Q: The target is prefoldin subunit 6 from Saccharomycetales: MSAKEIESISLKFNELQTKLQESLSNRQKLETQNQENLIVLKEFNNLSDDSKIYKLTGSVLLPQDFNDAKVNVEKRLEFIKSEISKVEDLIKTTQTELETTRNSLIQLRTATGQ

The starting minibinder is: GIVISGGSARVIKRVFRRVGRRFPNMKVVRDPDEGSFLWIVVRAKSEEEAERIIRKFVAELEEELRRE

A model of the two together, with the target as the first chain:
């Protein structure tokens, strides 16, 4: 076994740590988006029949159908939840790869006295 | 639709929140969607009343934008 083997596995470990950090950051962003869209949906669910809704698009306020607006927010929430599930699977896989790689490094360093 | 004159998107967003606080029958809700960032909910018994409230809001908004 050579110092090159230890170096190669160390580089893989660092790459996996970077990938994990990016995935955790993406998960946090998606969770924030989820909470913000839940707030919008909560506001829509609290509307009375005498509420009118407008949407700012660029510099123009456009009247919006309430049911269409609510369905659009619900569809965004479904998409966000699906993306969270995907990133959670990626985090789990990356954590498993990190543990395997860490154990390989420990065994190599123990076997070579480094 | 009702056109808002003056200001950049960033300035309009800041002024929007400030002016909206002065309209108790109106609520400004942040929308995290990248293509749109605000919903305006107006409590009004008719479309005519809602449009009147919105036009007054836009007039005040445009006045604030001139100060920016």

A: The structures and binding effects described here, however plausible, are predictions rather than measurements.

Q: Is mutating the binder's arginine 43 to lysine an upgrade?

A: No, it is predicted to be more of a sidegrade. Either residue, on the binder's second strand, only grazes target Asp50, and the positive charge is preserved. The starting design remains the incumbent.

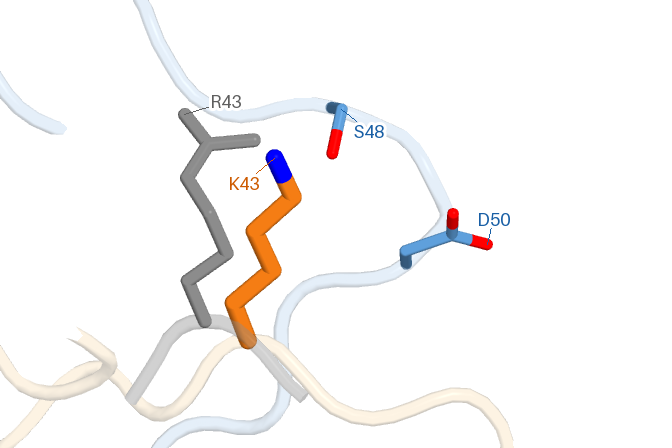
Arginine 43 to lysine beside target Ser48 and Asp50, with the old side chain gray, the new one orange and target residues blue. In every panel, a dashed line is a polar contact in that particular model; the text counts only contacts that most of the models share.

Q: Would you expect tryptophan 39 to glutamine, valine 42 to leucine and alanine 50 to phenylalanine, together, to help the binder engage the target?

A: No, they should hinder engagement, so the incumbent stays. On the binder's second strand, Trp39 lies against target Phe44, Ile53, Lys55, Gln64 and Ala69, and Val42 against target Tyr54. Ala50, in its second helix, meets target Lys52. The variant cannot be placed reliably. Losing the broad aromatic ring or crowding the smaller sites could be responsible, but no mutation can be singled out.

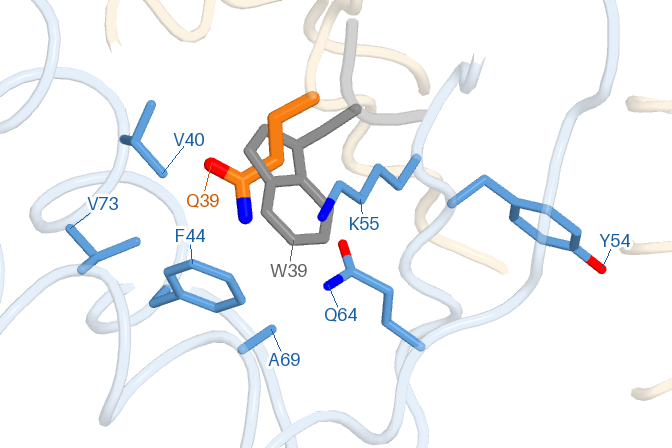
Tryptophan 39 to glutamine, among target residues including Phe44, Lys55, Gln64 and Ala69.

Q: Is binding enhanced by changing leucine 38 to arginine?

A: No, predicted binding is essentially unaltered, and leucine stays. Arginine gives up the packing against target Leu56 but keeps the backbone hydrogen bond to it, suggesting that the backbone matters more at this strand position.

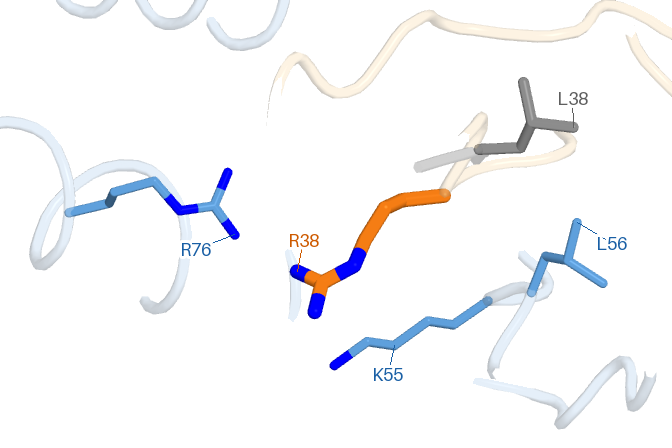
Leucine 38 to arginine, with target Lys55, Leu56 and Arg76.

Q: How would you describe the impact of lysine 45 to glutamine on binding?

A: Negligible, according to the prediction. This binder loop residue only brushes target Asp50, with or without its charge, so there seems little to lose. The incumbent stands.

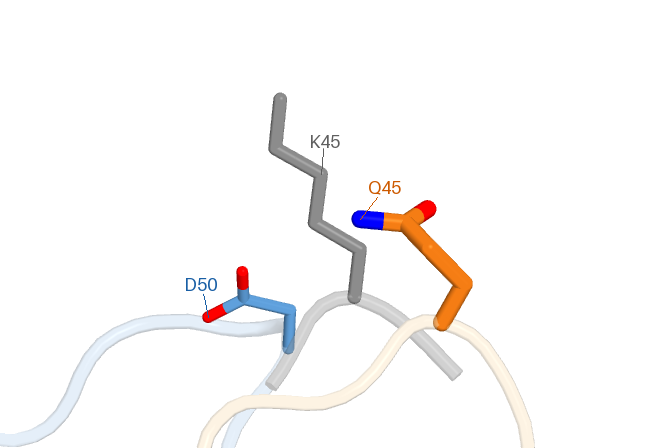
Lysine 45 to glutamine, near target Asp50.

Q: In the computational model, does phenylalanine 37 to proline tighten or loosen the complex?

A: It tightens the modelled complex, and this variant becomes the incumbent. Phenylalanine hardly reaches target Leu56, whereas proline rests against target Lys55. Proline also restricts the backbone, which may steady the loop leading into the binder's second strand.

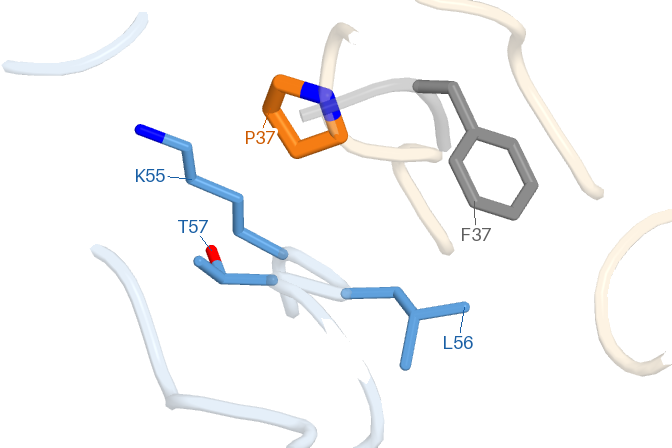
Phenylalanine 37 to proline, with target Lys55, Leu56 and Thr57.

Q: How would isoleucine 54 to tyrosine change the binder's engagement?

A: It greatly weakens predicted engagement and is dropped. The isoleucine, in the binder's second helix, sits against the target's own Tyr54. With the mutation, no dependable bound arrangement emerges. A long aromatic side chain with a polar tip may not fit a space that suits a compact hydrophobic one.

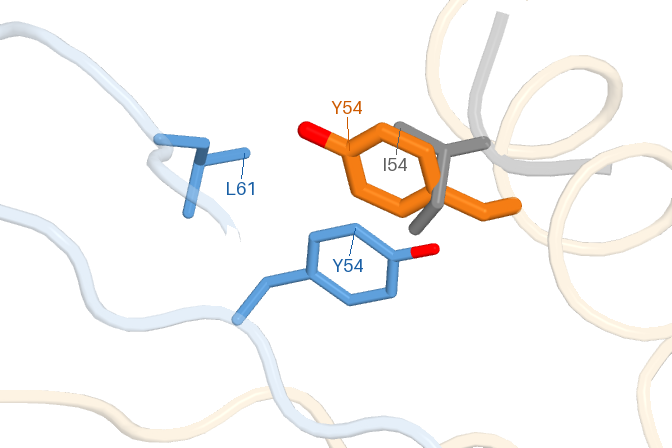
Binder isoleucine 54 to tyrosine, with target Tyr54 and Leu61.

Q: Is glutamate 47 to glutamine an upgrade?

A: No, the prediction makes it a sidegrade, so glutamate stays. From the binder's second helix, glutamate skims target Lys52 and Tyr54, while glutamine hydrogen-bonds to that tyrosine. Meanwhile, binder Pro37 loses its contact with target Lys55. The changes may offset each other, or both may be minor.

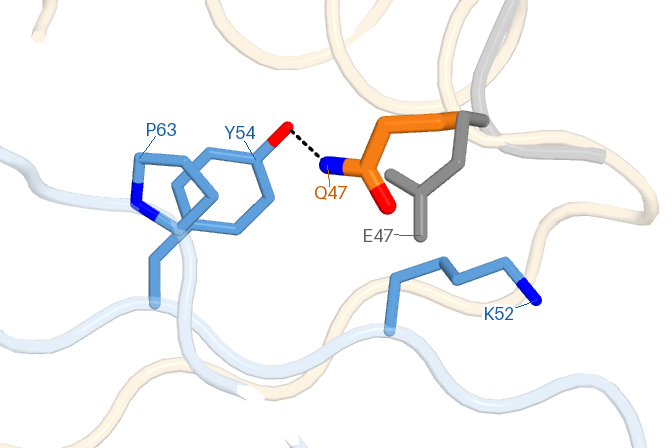
Glutamate 47 to glutamine, with target Lys52, Tyr54 and Pro63.

Q: Would you expect proline 32 to aspartate to help engagement?

A: Yes, it is expected to help, and it joins Pro37 in the incumbent. The loop proline lies against target Glu36 and Asn37. Aspartate keeps the Glu36 contact and adds a hydrogen bond to it through the backbone, while binder Asp31 also settles against Glu36. Both aspartates are then near a like charge, normally a cost, so the benefit may come from a loop freed to change shape.

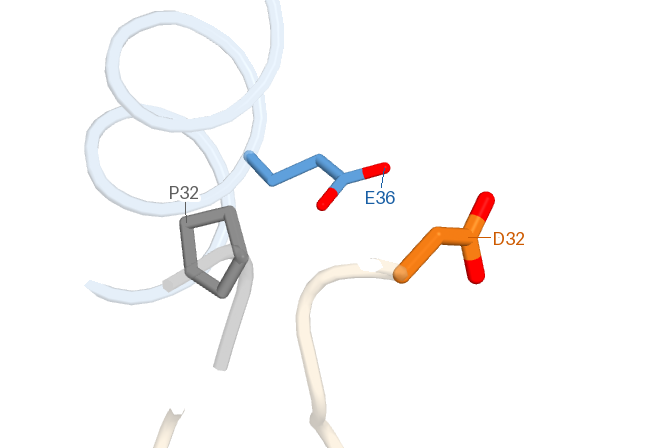
Proline 32 to aspartate beside target Glu36, with the old binder laid onto the new pose.

Q: Is binding enhanced in the valine 3 to serine variant?

A: No, predicted binding is diminished, and valine is kept. Both residues, in the binder's opening loop, make only glancing contact with target Ser59 and Val60. Elsewhere, binder Phe16 gains packing against target Leu56 and Leu61, while binder Asp31 and Asp32 lose interactions with target Glu36. The local contacts offer no explanation, though valine's preference for an extended backbone may help its neighbours pair with the target.

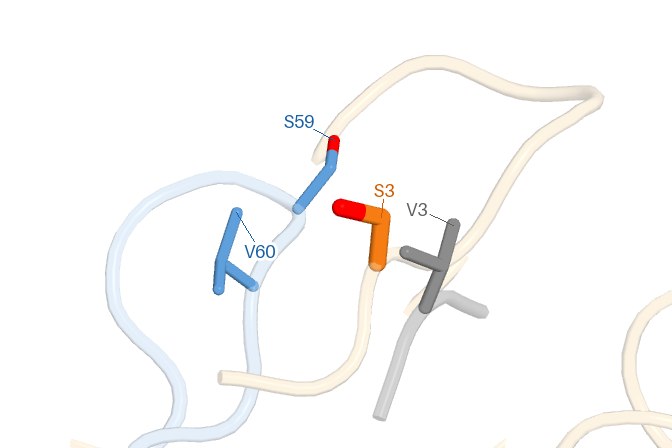
Valine 3 to serine, with target Ser59 and Val60.

Q: What is the impact of arginine 43 to lysine on the present incumbent?

A: Most likely negligible in the model, so arginine stays. Either side chain now lies against target Asp50. Binder Asp32 loses its hydrogen bond to target Glu36, and binder Asp31 no longer holds its charge close to that residue, which suggests the bond is not essential.

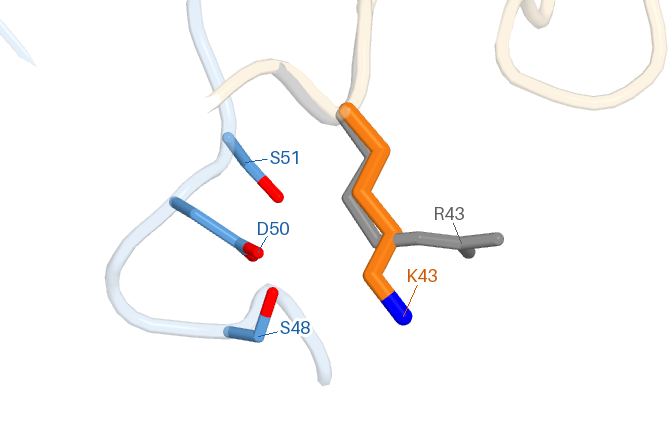
Arginine 43 to lysine, with target Ser48, Asp50 and Ser51.

Q: Does glycine 1 to valine tighten or loosen the modelled complex?

A: It loosens the modelled complex severely, and the incumbent is retained. The binder's first residue only skirts target Val60, Leu61 and Leu62, yet the variant has no trustworthy placement. Such light contacts do not explain so large a loss. Perhaps this end of the chain needs glycine's small size or flexibility.

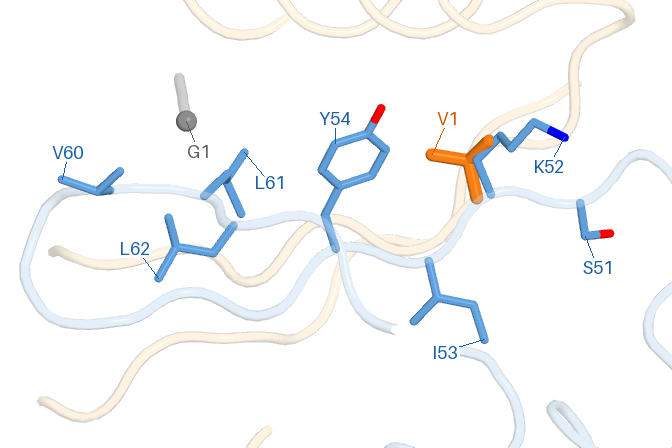
Glycine 1 to valine, with the variant laid onto the earlier design's pose and target residues including Val60, Leu61 and Leu62.

Q: How would isoleucine 40 to glutamate change engagement?

A: It sharply weakens predicted engagement, so isoleucine stays. This second-strand position keeps its backbone hydrogen bond with target Tyr54 but loses its packing against target Leu61, and binder Ala50 parts from that tyrosine. New contacts from the binder's first helix to target Leu56, Gly58 and Ser59 do not compensate. The likely cost is putting a charge where a hydrophobic side chain covers a leucine.

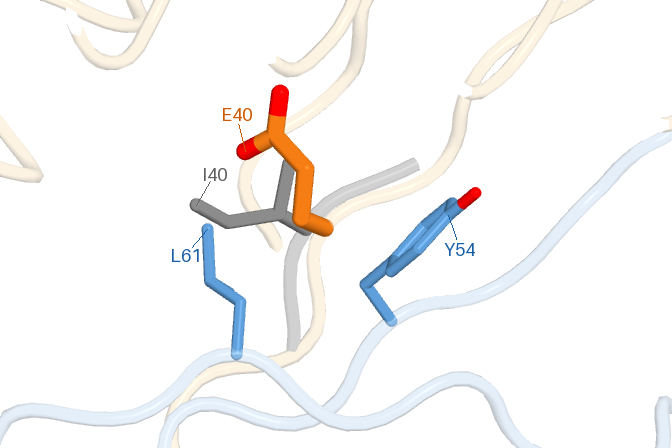
Isoleucine 40 to glutamate, with target Tyr54 and Leu61.

Q: Is arginine 30 to glycine an upgrade?

A: Yes, a large predicted upgrade, and it is carried forward. Arginine has no lasting target contact in the incumbent, and glycine merely grazes target Glu36 and Val40, but the surrounding loop trades contacts. Binder Asp31 and Gly35 gain backbone hydrogen bonds to target Glu36 and Asn37, respectively. Binder Glu34 comes against Glu36, while binder Asp32 leaves it, easing that pairing of like charges. Glycine's flexibility plausibly lets the loop fit the target helix better.

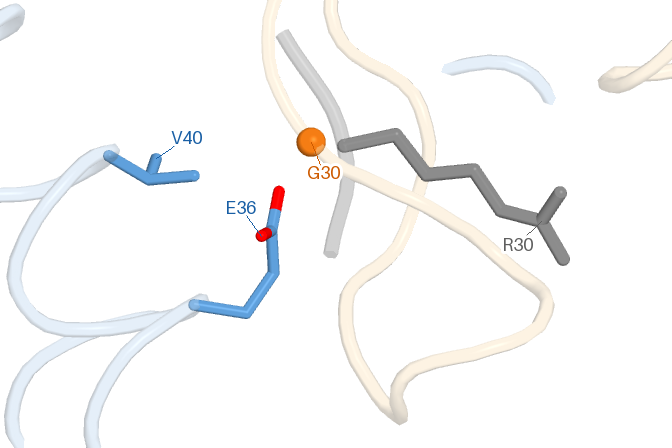
Arginine 30 to glycine, with target Glu36 and Val40.

Q: Would you expect alanine 44 to glycine to help?

A: No, computed engagement seems unaffected, and alanine remains. This loop position loses its backbone hydrogen bond with target Asp50, and binder Ala50 loses contact with target Tyr54. In possible compensation, binder Arg43 meets target Leu47, and binder Lys45 makes a backbone hydrogen bond to target Lys52.

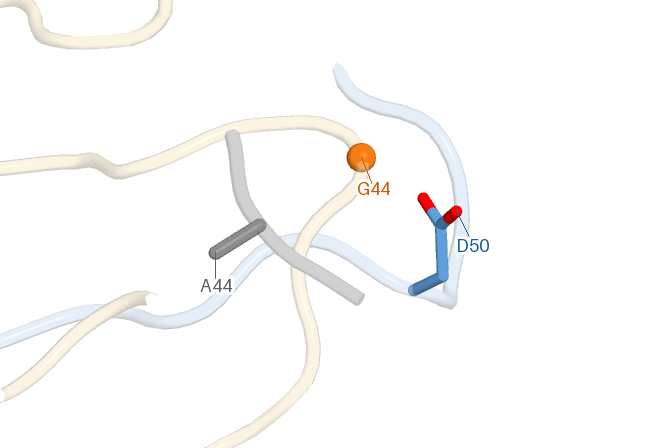
Alanine 44 to glycine, near target Asp50.

Q: Is binding enhanced by lysine 45 to arginine?

A: No, it is essentially unaltered in the model, and this round leaves the incumbent in place. Both positive side chains scarcely reach target Lys52. As with glutamine earlier, the side chain at this loop position appears to matter little.

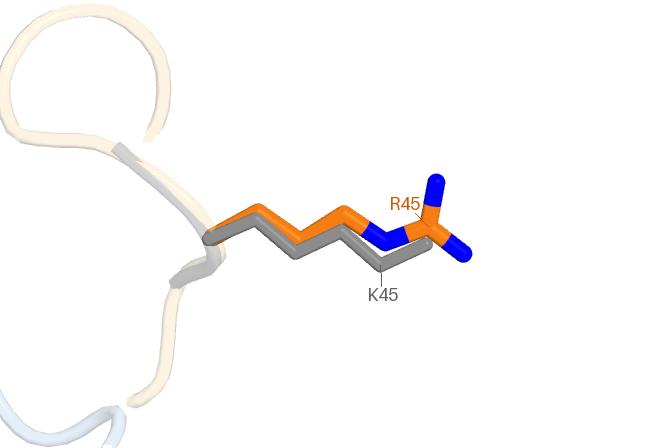
Lysine 45 to arginine, with no target residue close enough to be drawn.

Q: How would you describe the impact of aspartate 31 to glutamate?

A: Probably negligible for predicted binding, so aspartate stays. Aspartate lies against target Glu36 and makes a backbone hydrogen bond to it, despite their like charges. The longer glutamate instead packs and hydrogen-bonds with target Gln33 and Asn37 and forms a salt bridge with target Arg76, while binder Glu34 loses its Glu36 contact. Polar contacts compete with water, which may be why these bring no net gain.

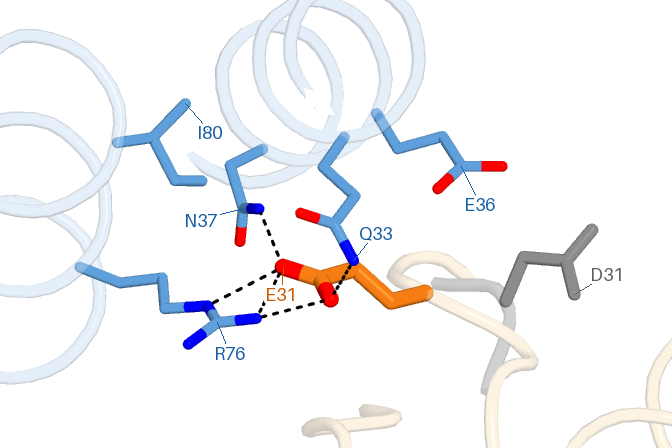
Aspartate 31 to glutamate, with target Gln33, Glu36, Asn37, Arg76 and Ile80.

Q: In the model, do phenylalanine 16 to alanine, valine 29 to leucine and aspartate 33 to lysine together tighten or loosen the complex?

A: They tighten the modelled complex, and all three enter the incumbent. In the binder's first helix, Phe16 has no persistent contact going into this round, and alanine just brushes target Leu56, while binder Ala9 and Ile12 now reach target Gly58 and Ser59. On the first strand, leucine rests against target Glu43 as valine does. In the loop, lysine lies along target Gln33 and Arg76, where aspartate has no stable partner.

Binder Asp31 also gains contact with target Gln33 and loses both its hydrogen bond and its charge clash with target Glu36, and binder Ile4 stops packing against target Leu61. A smaller residue at 16 may let the helix approach, but the credit cannot be divided among the mutations.

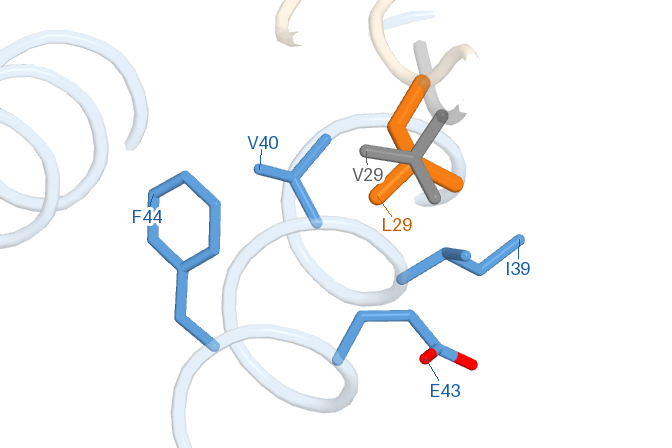
Valine 29 to leucine, with target Ile39, Val40, Glu43 and Phe44.

Q: Which design ranks best overall?

A: The one carrying Ala16, Leu29, Gly30, Asp32, Lys33 and Pro37. It is predicted to bind far better than the start, and its interface is modelled with confidence.

Its sequence is: GIVISGGSARVIKRVARRVGRRFPNMKVLGDDKEGSPLWIVVRAKSEEEAERIIRKFVAELEEELRRE

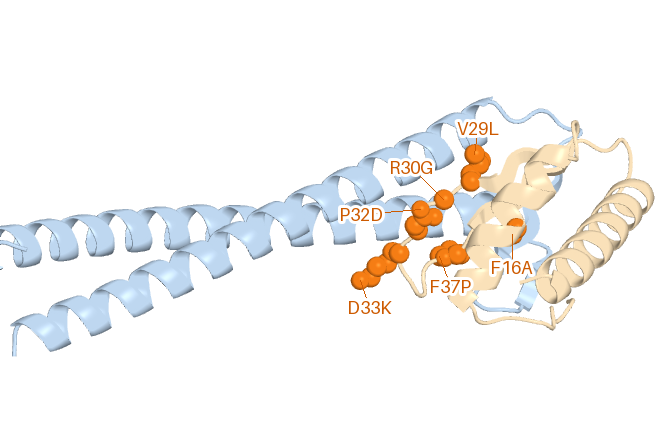
The whole final complex, with the target pale blue, the binder pale orange and side chains that differ from the start as orange spheres.

Q: What does this target want from a binder?

A: The predictions favor backbone pairing supported by hydrophobic side chains. Binder Leu38, Ile40, Val42 and Ala44 hydrogen-bond to the backbone of target Leu56, Tyr54, Lys52 and Asp50, while binder Ile2 and Ile4 pair with target Leu61 and Ser59. Binder positions 40 and 54 appear to need compact hydrophobic residues. The best design also keeps a large aromatic at 39, spanning the target's strand and helices, and modest side chains at 42 and 50, though these three are only varied together.

Along the target's helices, binder Lys27 and Asp31 form salt bridges with target Glu43 and Arg76. The binder loop there fares best with glycine at 30, aspartate at 32 and proline at 37, suggesting flexibility early in the loop and rigidity at its end. Ala16, Leu29 and Lys33 are favored as a set.

The predictions argue against a negative charge at binder position 40, tyrosine at 54, valine in place of Gly1 and serine in place of Val3. They show little to gain from the polar swaps at 31, 43, 45 and 47, even when these add hydrogen bonds.